Client: What surface does this antibody Fv cover on its target, the phosphocarrier protein NPr?

Consultant: It lies across two helices and their neighbouring loops, where a nonpolar patch is bordered by charged side chains. Every structure and change in binding discussed here is a prediction, not a measurement.

Client: Here is the NPr sequence: MDKVIRRMEIVNEKGLHARAAAKLVEVVEGFDARAEVSCNGQSASGDSIMGLLMLAAAKGTTIDVEVVGPDATPLAEAVSALVADRFGESM

And here is the starting Fv: VH: EVQLVQSGAEVKKPGASVKVSCKASGYNITIYYMHWVRQAPGQGLEWIGYINVRRGKTTYARKFQGRVTMTADTSTSTVYMELSSLRSEDTAVYYCARSFLPLSRDLGYWGQGTLVTVSS VL: DVQVTQSPSSLSASVGDRVTITCRSSQSLADKYGIQRLSWYLHKPGKAPQLLIYEGEYRNSGVPDRFSGSGSGTDFTLTISSLQPEDFATYYCQQGVSEPPTFGQGTKVEIK

Predicted complex (target, then binder):
Amino acid sequence: MDKVIRRMEIVNEKGLHARAAAKLVEVVEGFDARAEVSCNGQSASGDSIMGLLMLAAAKGTTIDVEVVGPDATPLAEAVSALVADRFGESM
Amino acid sequence: EVQLVQSGAEVKKPGASVKVSCKASGYNITIYYMHWVRQAPGQGLEWIGYINVRRGKTTYARKFQGRVTMTADTSTSTVYMELSSLRSEDTAVYYCARSFLPLSRDLGYWGQGTLVTVSS
Amino acid sequence: DVQVTQSPSSLSASVGDRVTITCRSSQSLADKYGIQRLSWYLHKPGKAPQLLIYEGEYRNSGVPDRFSGSGSGTDFTLTISSLQPEDFATYYCQQGVSEPPTFGQGTKVEIK
Repeated sequence: MDKVIRRMEIVNEKGLHARAAAKLVEVVEGFDARAEVSCNGQSASGDSIMGLLMLAAAKGTTIDVEVVGPDATPLAEAVSALVADRFGESM
Repeated sequence: EVQLVQSGAEVKKPGASVKVSCKASGYNITIYYMHWVRQAPGQGLEWIGYINVRRGKTTYARKFQGRVTMTADTSTSTVYMELSSLRSEDTAVYYCARSFLPLSRDLGYWGQGTLVTVSS
Repeated sequence: DVQVTQSPSSLSASVGDRVTITCRSSQSLADKYGIQRLSWYLHKPGKAPQLLIYEGEYRNSGVPDRFSGSGSGTDFTLTISSLQPEDFATYYCQQGVSEPPTFGQGTKVEIK
């Protein structure tokens, strides 16, 4: 079972707020893999909106995304793309 | 830069098949769904289906089930849509369209379109 | 299937006019996360469609701020605050709450 770790920076103005977290969960649920998101010593499952919100990852925060499963590589790439694209937000 | 470049116009007779290609660049095609949408003359946009390129799994609109096949070649970053048993009402411009975000149903990036004309 | 219906089917307007187009759905377009899964597209003859508004109200990158989306549940509106020459086109709403995604019939905005 593949394991991938990616570090990325939150770049949208609102950070990992409810709408962004929902998009992240939707992406994670579309792959045969599990993701764990962490920052500043806290972590949350990538399929838990409430857990992701509790991370309070604002713009400029670095997060680590650990992905495990048959789809670990493509899920890690999809999460990186989503974050880099500001979760689809213009700001 | 995301680009979708489709194959050229086709003229077909009723009963034939057509295969339209959509070559993608600027992103990894295994991450996003590729949708196909058409517009017949004087008509609105009509969704045909999509392919999950990584899994090779397809979902088709009921109207096209049994006549459409979508495939992908990851080595060339190309997605194909084949429509068989063509009829005159299949005359349309066919578009490939990539989802806006991974796995979304919003269509953020579109190919230039391929005119398929079906005439006797 | 979820159906979406646009109104009006066409309209004539002048440059500078405020234009309002509505999209009504047969069922709520809010997904399980409360996100309004309604998008708006602009389509000109000979060109590919262009995504204008996603998730009911959010402008896609590069879309001028004269375009705005509003609404929730079953009723959605696209507004063009001051129509420009390049805005004469056909506009489509599209639901993405469930499969298959479906488009409205289109609204043609013509020069008066």

How do they fit together?

Consultant: I number each chain sequentially and mark binder residues VH or VL; the others belong to NPr. In CDR-H3, VH Leu101, VH Pro102 and VH Leu103 cover the patch around Val27, Ala78 and Leu82. VH Arg54 and VH Arg55 pair with Asp71, while VL forms salt bridges with Arg19, Lys23, Glu26 and Glu29. Each round builds on the current lead and is compared with it, beginning with this design.

Client: What comes of isoleucine in place of VH Leu101, with phenylalanine in place of VL Tyr54?

Consultant: The pair is expected to hurt. Isoleucine keeps leucine's contacts with Lys23 and Leu82 but loses Phe87 and Gly88. In the VL framework, phenylalanine still touches Gly88 but lacks the hydroxyl that bonds to its backbone. Either loss could be responsible.

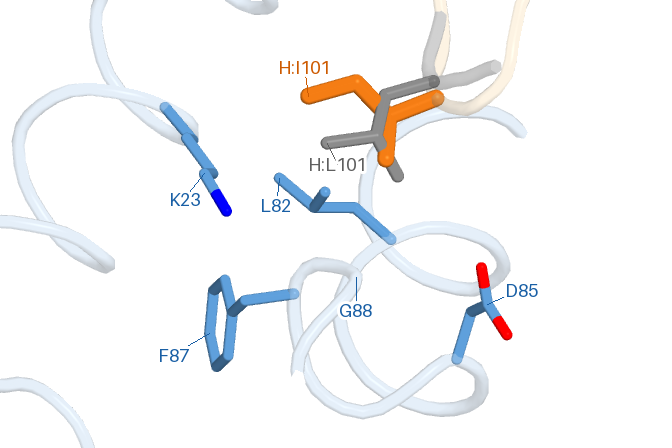
Isoleucine (orange) in place of VH Leu101 (gray), with NPr's Lys23, Leu82, Phe87 and Gly88 in blue. Each close-up shows one of several predicted models, with close polar atoms joined by dashes; the text follows the consensus of the predictions, so the two can differ.

Client: And glutamate in place of VH Leu101, alone?

Consultant: Predicted binding is about the same, so the lead stays. Leucine's nonpolar contacts give way to a salt bridge with Lys23, which may offset both their loss and the nearby negative charge of Asp85.

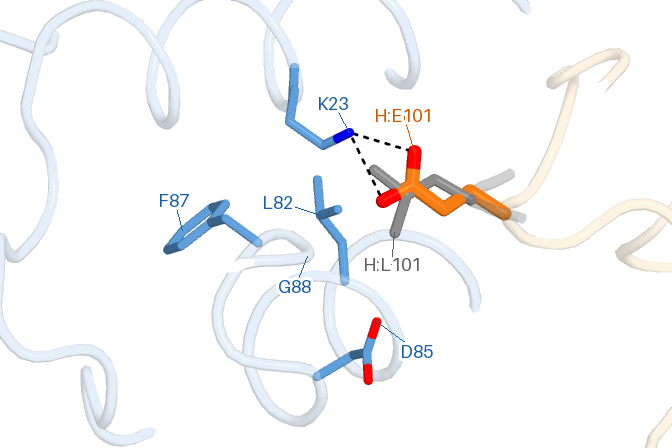
Glutamate in place of VH Leu101, with NPr's Lys23, Leu82 and Asp85.

Client: How about serine in place of VH Leu101, with leucine in place of VL Tyr58?

Consultant: That is expected to hurt. Serine, small and uncharged, keeps none of the old contacts and offers no salt bridge in return. In CDR-L2, leucine rests against Arg19 without tyrosine's hydrogen bond. VL Glu57 now pairs with Arg19, apparently without making up the difference.

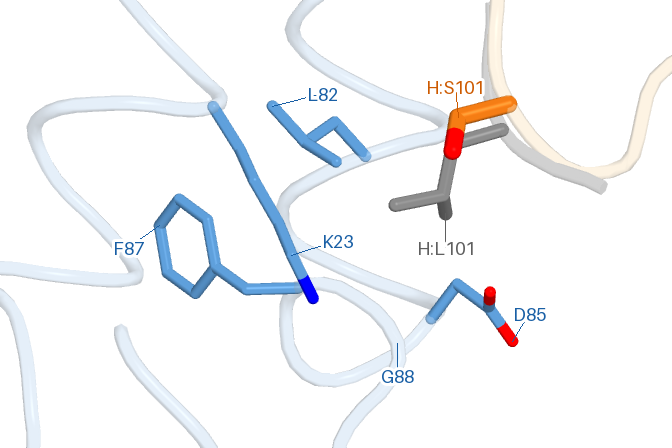
Serine in place of VH Leu101, with NPr's Lys23, Leu82 and Phe87.

Client: What does glutamate in place of VH Pro102 do?

Consultant: It is expected to hurt. Proline sits against Ala78, whereas glutamate lies by Gly30. VH Arg54 gains a bond to the Gly30 backbone, but VH Leu103 leaves Val27 and VL Tyr58 loses its bond to Arg19. A charge probably suits this nonpolar spot poorly.

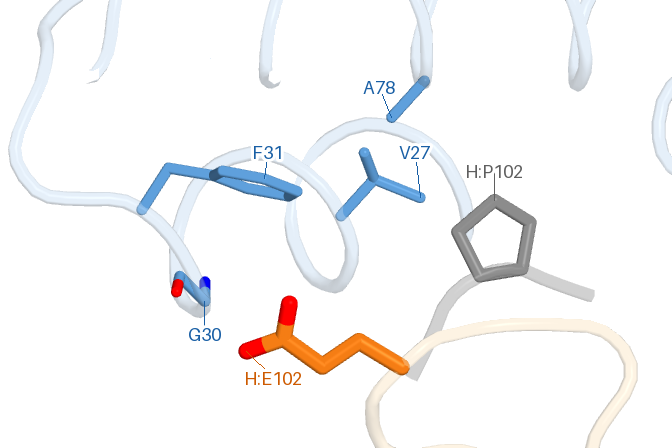
Glutamate in place of VH Pro102, with NPr's Val27, Gly30 and Ala78.

Client: And tyrosine in place of VH Asn28, with leucine in place of VL Lys32?

Consultant: Together they are expected to hurt. Asparagine's hydrogen bond to Glu77 becomes a glancing touch, and lysine's salt bridge to Glu29 disappears. The binder also shifts and rearranges its CDR-H3 contacts, so the cost is hard to assign.

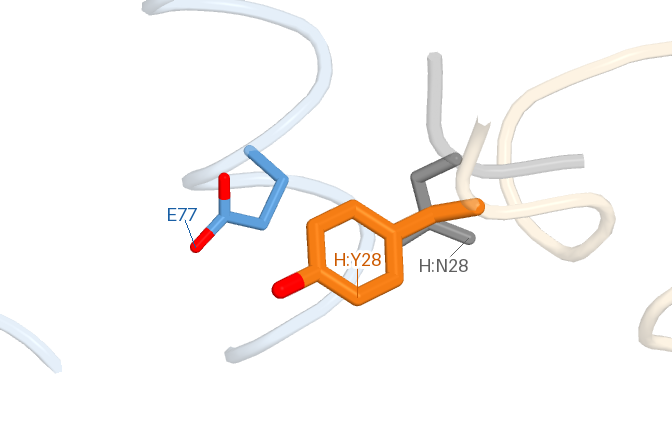
Tyrosine in place of VH Asn28, with NPr's Glu77.

Client: What about tryptophan in place of VL Ile35, with lysine in place of VL Tyr58?

Consultant: This round is expected to hurt badly. In the lead, the isoleucine grazes Arg19 and Ala22, and the tyrosine bonds to Arg19. The variant cannot be placed reliably on NPr, so crowding by tryptophan or repulsion between lysine and Arg19 remains conjecture.

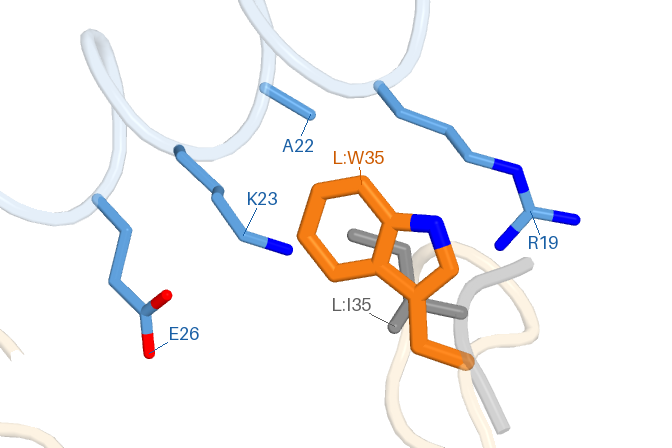
Tryptophan in place of VL Ile35, with NPr's Arg19, Ala22 and Lys23.

Client: How does glutamine in place of VH Pro102 fare?

Consultant: It is expected to help, and this variant becomes the current lead. Glutamine keeps proline's contact with Ala78, hydrogen-bonds to that residue's backbone and takes over Val27 from VH Leu103. Unlike glutamate, its amide is neutral and can donate a hydrogen bond, which may explain the contrast.

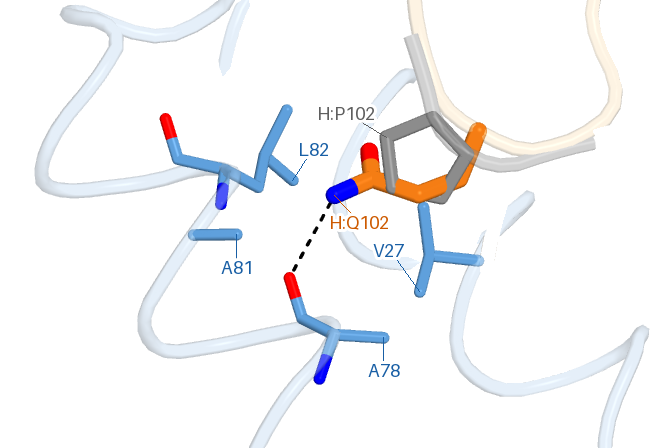
Glutamine in place of VH Pro102, with NPr's Val27, Ala78 and Leu82.

Client: What follows from valine in place of VL Tyr33, with phenylalanine in place of VL Tyr54?

Consultant: These mutations are expected to hurt. The smaller valine retains Ile49 but loses Ala22, phenylalanine gives up the bond to Gly88, and CDR-H3 contacts reshuffle. Both rounds removing that hydroxyl fare worse, which suggests it matters, though neither isolates it.

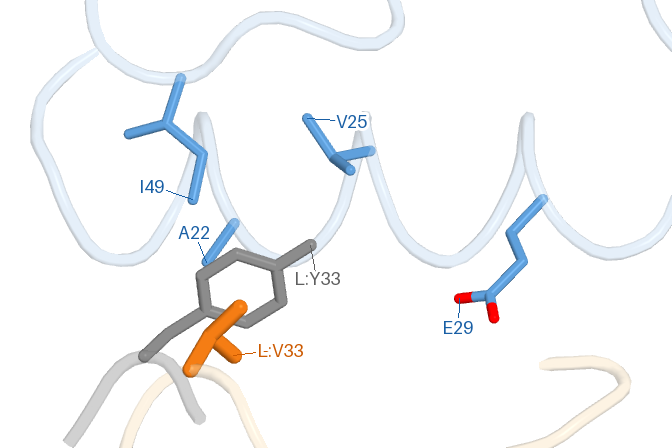
Valine in place of VL Tyr33, with NPr's Ala22 and Ile49.

Client: And arginine in place of VL Tyr58?

Consultant: Arginine is expected to hurt. It still lies against Arg19, but loses tyrosine's hydrogen bond and brings positive charge close to Lys14 and Arg19. Repulsion is the likely cost, despite a new salt bridge from VL Glu57 to Arg19.

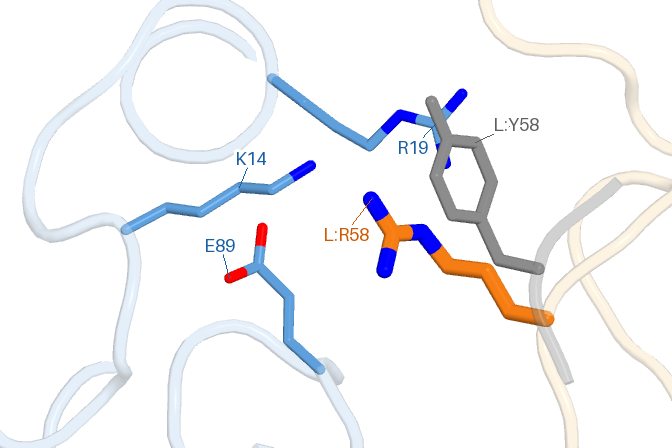
Arginine in place of VL Tyr58, with NPr's Lys14 and Arg19.

Client: What about aspartate in place of both VH Ile31 and VH Tyr32?

Consultant: That is expected to hurt a great deal. In the lead's CDR-H1, isoleucine rests on Glu77 and Ala78, and tyrosine brushes Ala81. No dependable model of the new complex emerges, though trading nonpolar contact for negative charges near Glu77 is plausibly unfavorable.

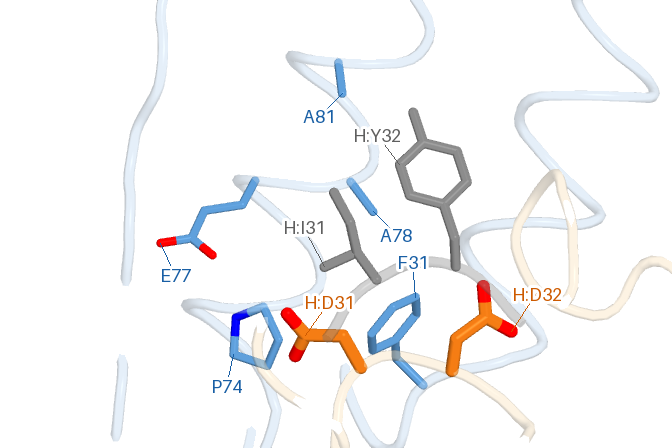
Aspartates in place of VH Ile31 and VH Tyr32, with NPr's Glu77, Ala78 and Ala81.

Client: And phenylalanine in place of VL Ile35, with arginine in place of VL Pro100?

Consultant: The pair is expected to help, and both join the current lead. Where isoleucine only skims the helix, phenylalanine settles against Arg19, Ala22 and Lys23, whose carbon-rich portions can accommodate a flat ring. VL position 100 has no lasting contact before or after. The ring is thus the more visible explanation, but the two effects are not separated.

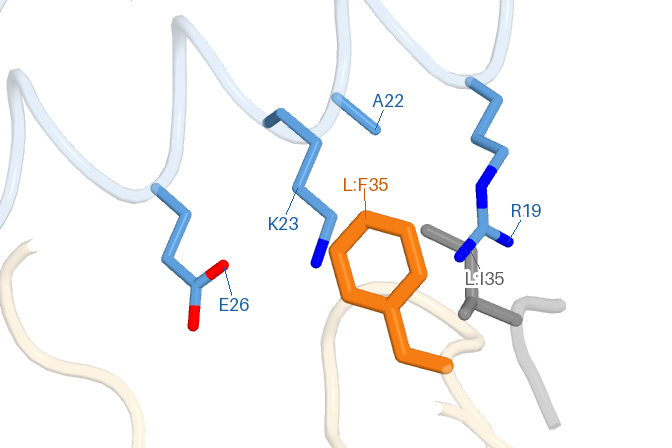
Phenylalanine in place of VL Ile35, with NPr's Arg19, Ala22 and Lys23.

Client: What happens with proline in place of VH Gln102, plus serine in place of VL Asp31?

Consultant: They are expected to hurt severely. Proline touches Ala78 but loses the backbone bond and Val27. Serine makes no stable contact and removes a negative charge near Glu26, which ought to be a relief. The contacts do not explain so large a drop.

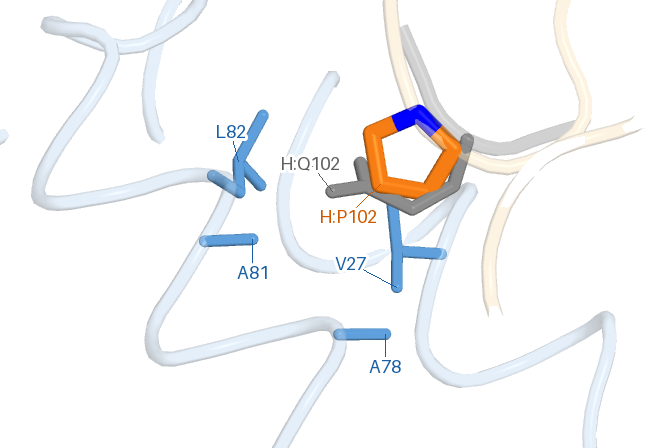
Proline in place of VH Gln102, with NPr's Val27 and Ala78.

Client: How about phenylalanine in place of VH Tyr32, with aspartate in place of VH Leu103?

Consultant: This combination is expected to hurt greatly. Either ring only brushes Ala81. Aspartate, however, gives up leucine's contact with Gly30 and puts a like charge near Glu26, while VH Gln102 loses its bond to Ala78. That makes aspartate the likelier cause, though unproven.

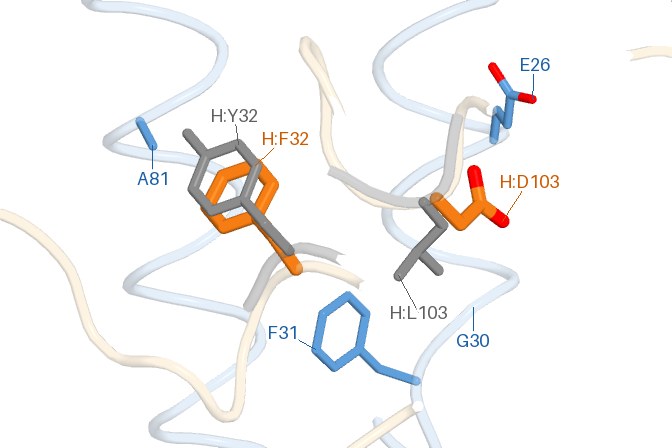
Aspartate in place of VH Leu103 and phenylalanine in place of VH Tyr32, with NPr's Glu26, Gly30 and Ala81.

Client: And leucine in place of VH Ile31, with alanine in place of VL Tyr58?

Consultant: Little change is expected, and neither is carried forward. Leucine keeps Glu77 and Ala78 but loses Pro74, and VH Arg55 parts from Asp71. Alanine abandons Arg19, which VL Glu57 picks up, perhaps in compensation. The tyrosine appears dispensable in this setting.

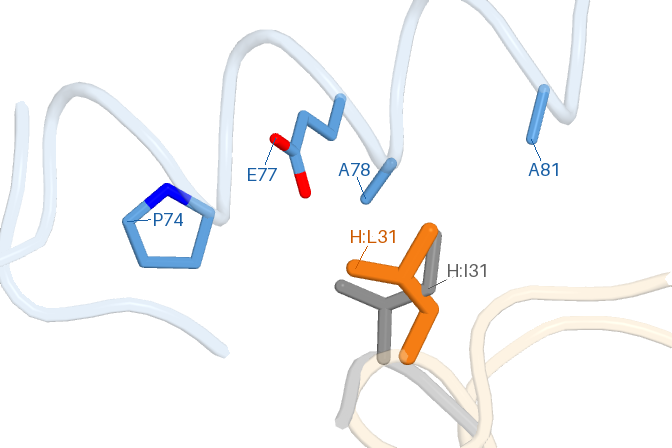
Leucine in place of VH Ile31, with NPr's Pro74, Glu77 and Ala78.

Client: What of phenylalanine in place of VH Tyr109, with asparagine in place of VL Asp31?

Consultant: These are expected to hurt. Asparagine replaces an apparent repulsion from Glu26 with a hydrogen bond, and neither ring at VH position 109 steadily touches NPr. Apart from VH Ile31 losing Pro74, the contacts offer no explanation.

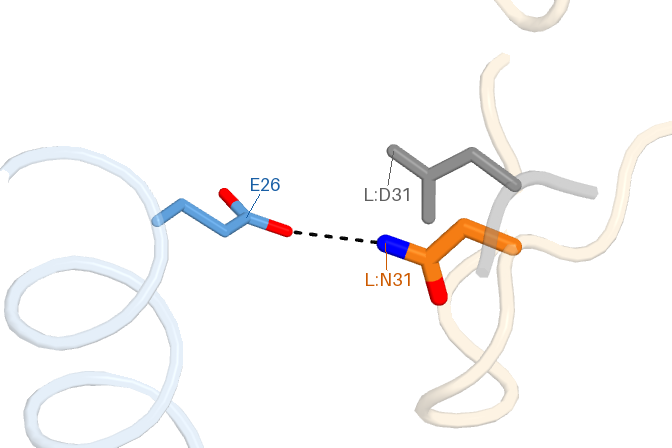
Asparagine in place of VL Asp31, with NPr's Glu26.

Client: And proline in place of VH Gln102, by itself?

Consultant: It is expected to make little difference, so glutamine stays. Proline again loses Val27 and the Ala78 backbone bond, but VH Leu103 gains Val27 and Phe31, possibly compensating. Glutamine's advantage seems to depend on context. This also points to serine at VL position 31, alone or combined with proline, as the source of that pair's large drop.

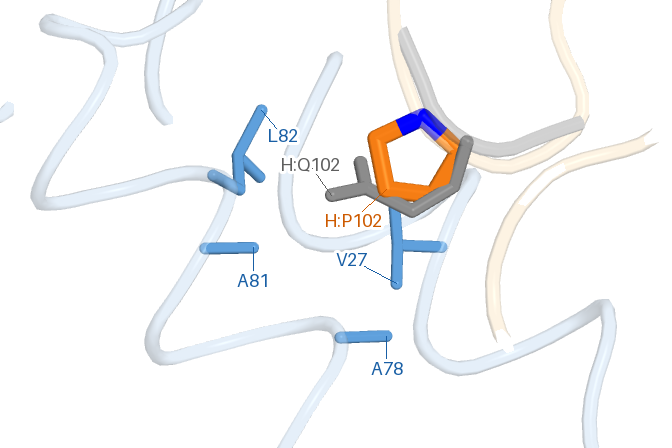
Proline in place of VH Gln102, with NPr's Val27, Ala78 and Leu82.

Client: What about alanine in place of VH Thr58, with threonine in place of VH Ser104?

Consultant: The pair is expected to help, and both are kept. VH position 58 stays out of steady contact, while the new threonine just reaches Glu26, which serine does not. VL Arg37 also no longer sits close to the like charge of Lys23. These small differences do not clearly account for the gain.

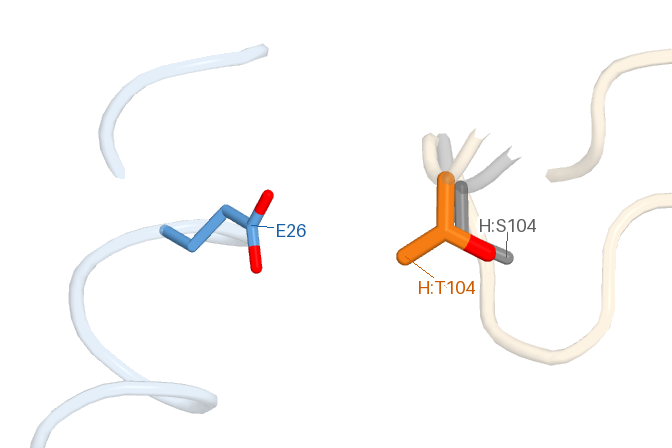
Threonine in place of VH Ser104, with NPr's Glu26.

Client: Which design comes out best overall?

Consultant: That one, with predicted binding far better than the start. It carries VH Ala58, VH Gln102, VH Thr104, VL Phe35 and VL Arg100, and its interface is modelled with confidence.

Its sequence is: VH: EVQLVQSGAEVKKPGASVKVSCKASGYNITIYYMHWVRQAPGQGLEWIGYINVRRGKATYARKFQGRVTMTADTSTSTVYMELSSLRSEDTAVYYCARSFLQLTRDLGYWGQGTLVTVSS VL: DVQVTQSPSSLSASVGDRVTITCRSSQSLADKYGFQRLSWYLHKPGKAPQLLIYEGEYRNSGVPDRFSGSGSGTDFTLTISSLQPEDFATYYCQQGVSERPTFGQGTKVEIK

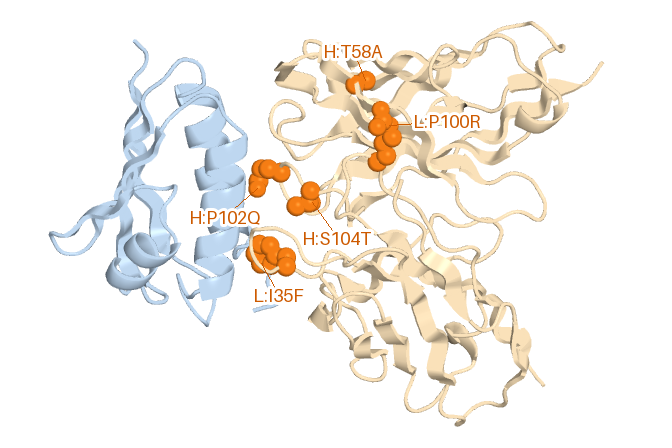
The whole final complex, with NPr pale blue, the binder pale orange and side chains that differ from the start as orange spheres.

Client: So what does NPr want from a binder?

Consultant: The predictions favor a largely uncharged centre: VH Leu101 against Leu82 and Phe87, VH Gln102 against Val27 and Ala78, VH Leu103 over Gly30, and an aliphatic residue at VH position 31. Glutamate is tolerated at VH position 101, where it can reach Lys23. VL Phe35 covers Arg19, Ala22 and Lys23, though it shares its credit with VL Arg100.

Around the rim, they favor complementary charges: VH Arg54 and VH Arg55 for Asp71, VL Lys32 for Glu29, VL Arg37 for Glu26, and VL Glu55 for Arg19 and Lys23. They also favor keeping the hydrogen bonds of VH Asn28, VL Tyr33 and VL Tyr54, and retaining VL Asp31 despite its acidic neighbour.

They argue against glutamate at VH position 102 and positive charge at VL position 58. On the weaker evidence of paired mutations, they also disfavor aspartate at VH positions 31, 32 and 103, and tryptophan at VL position 35.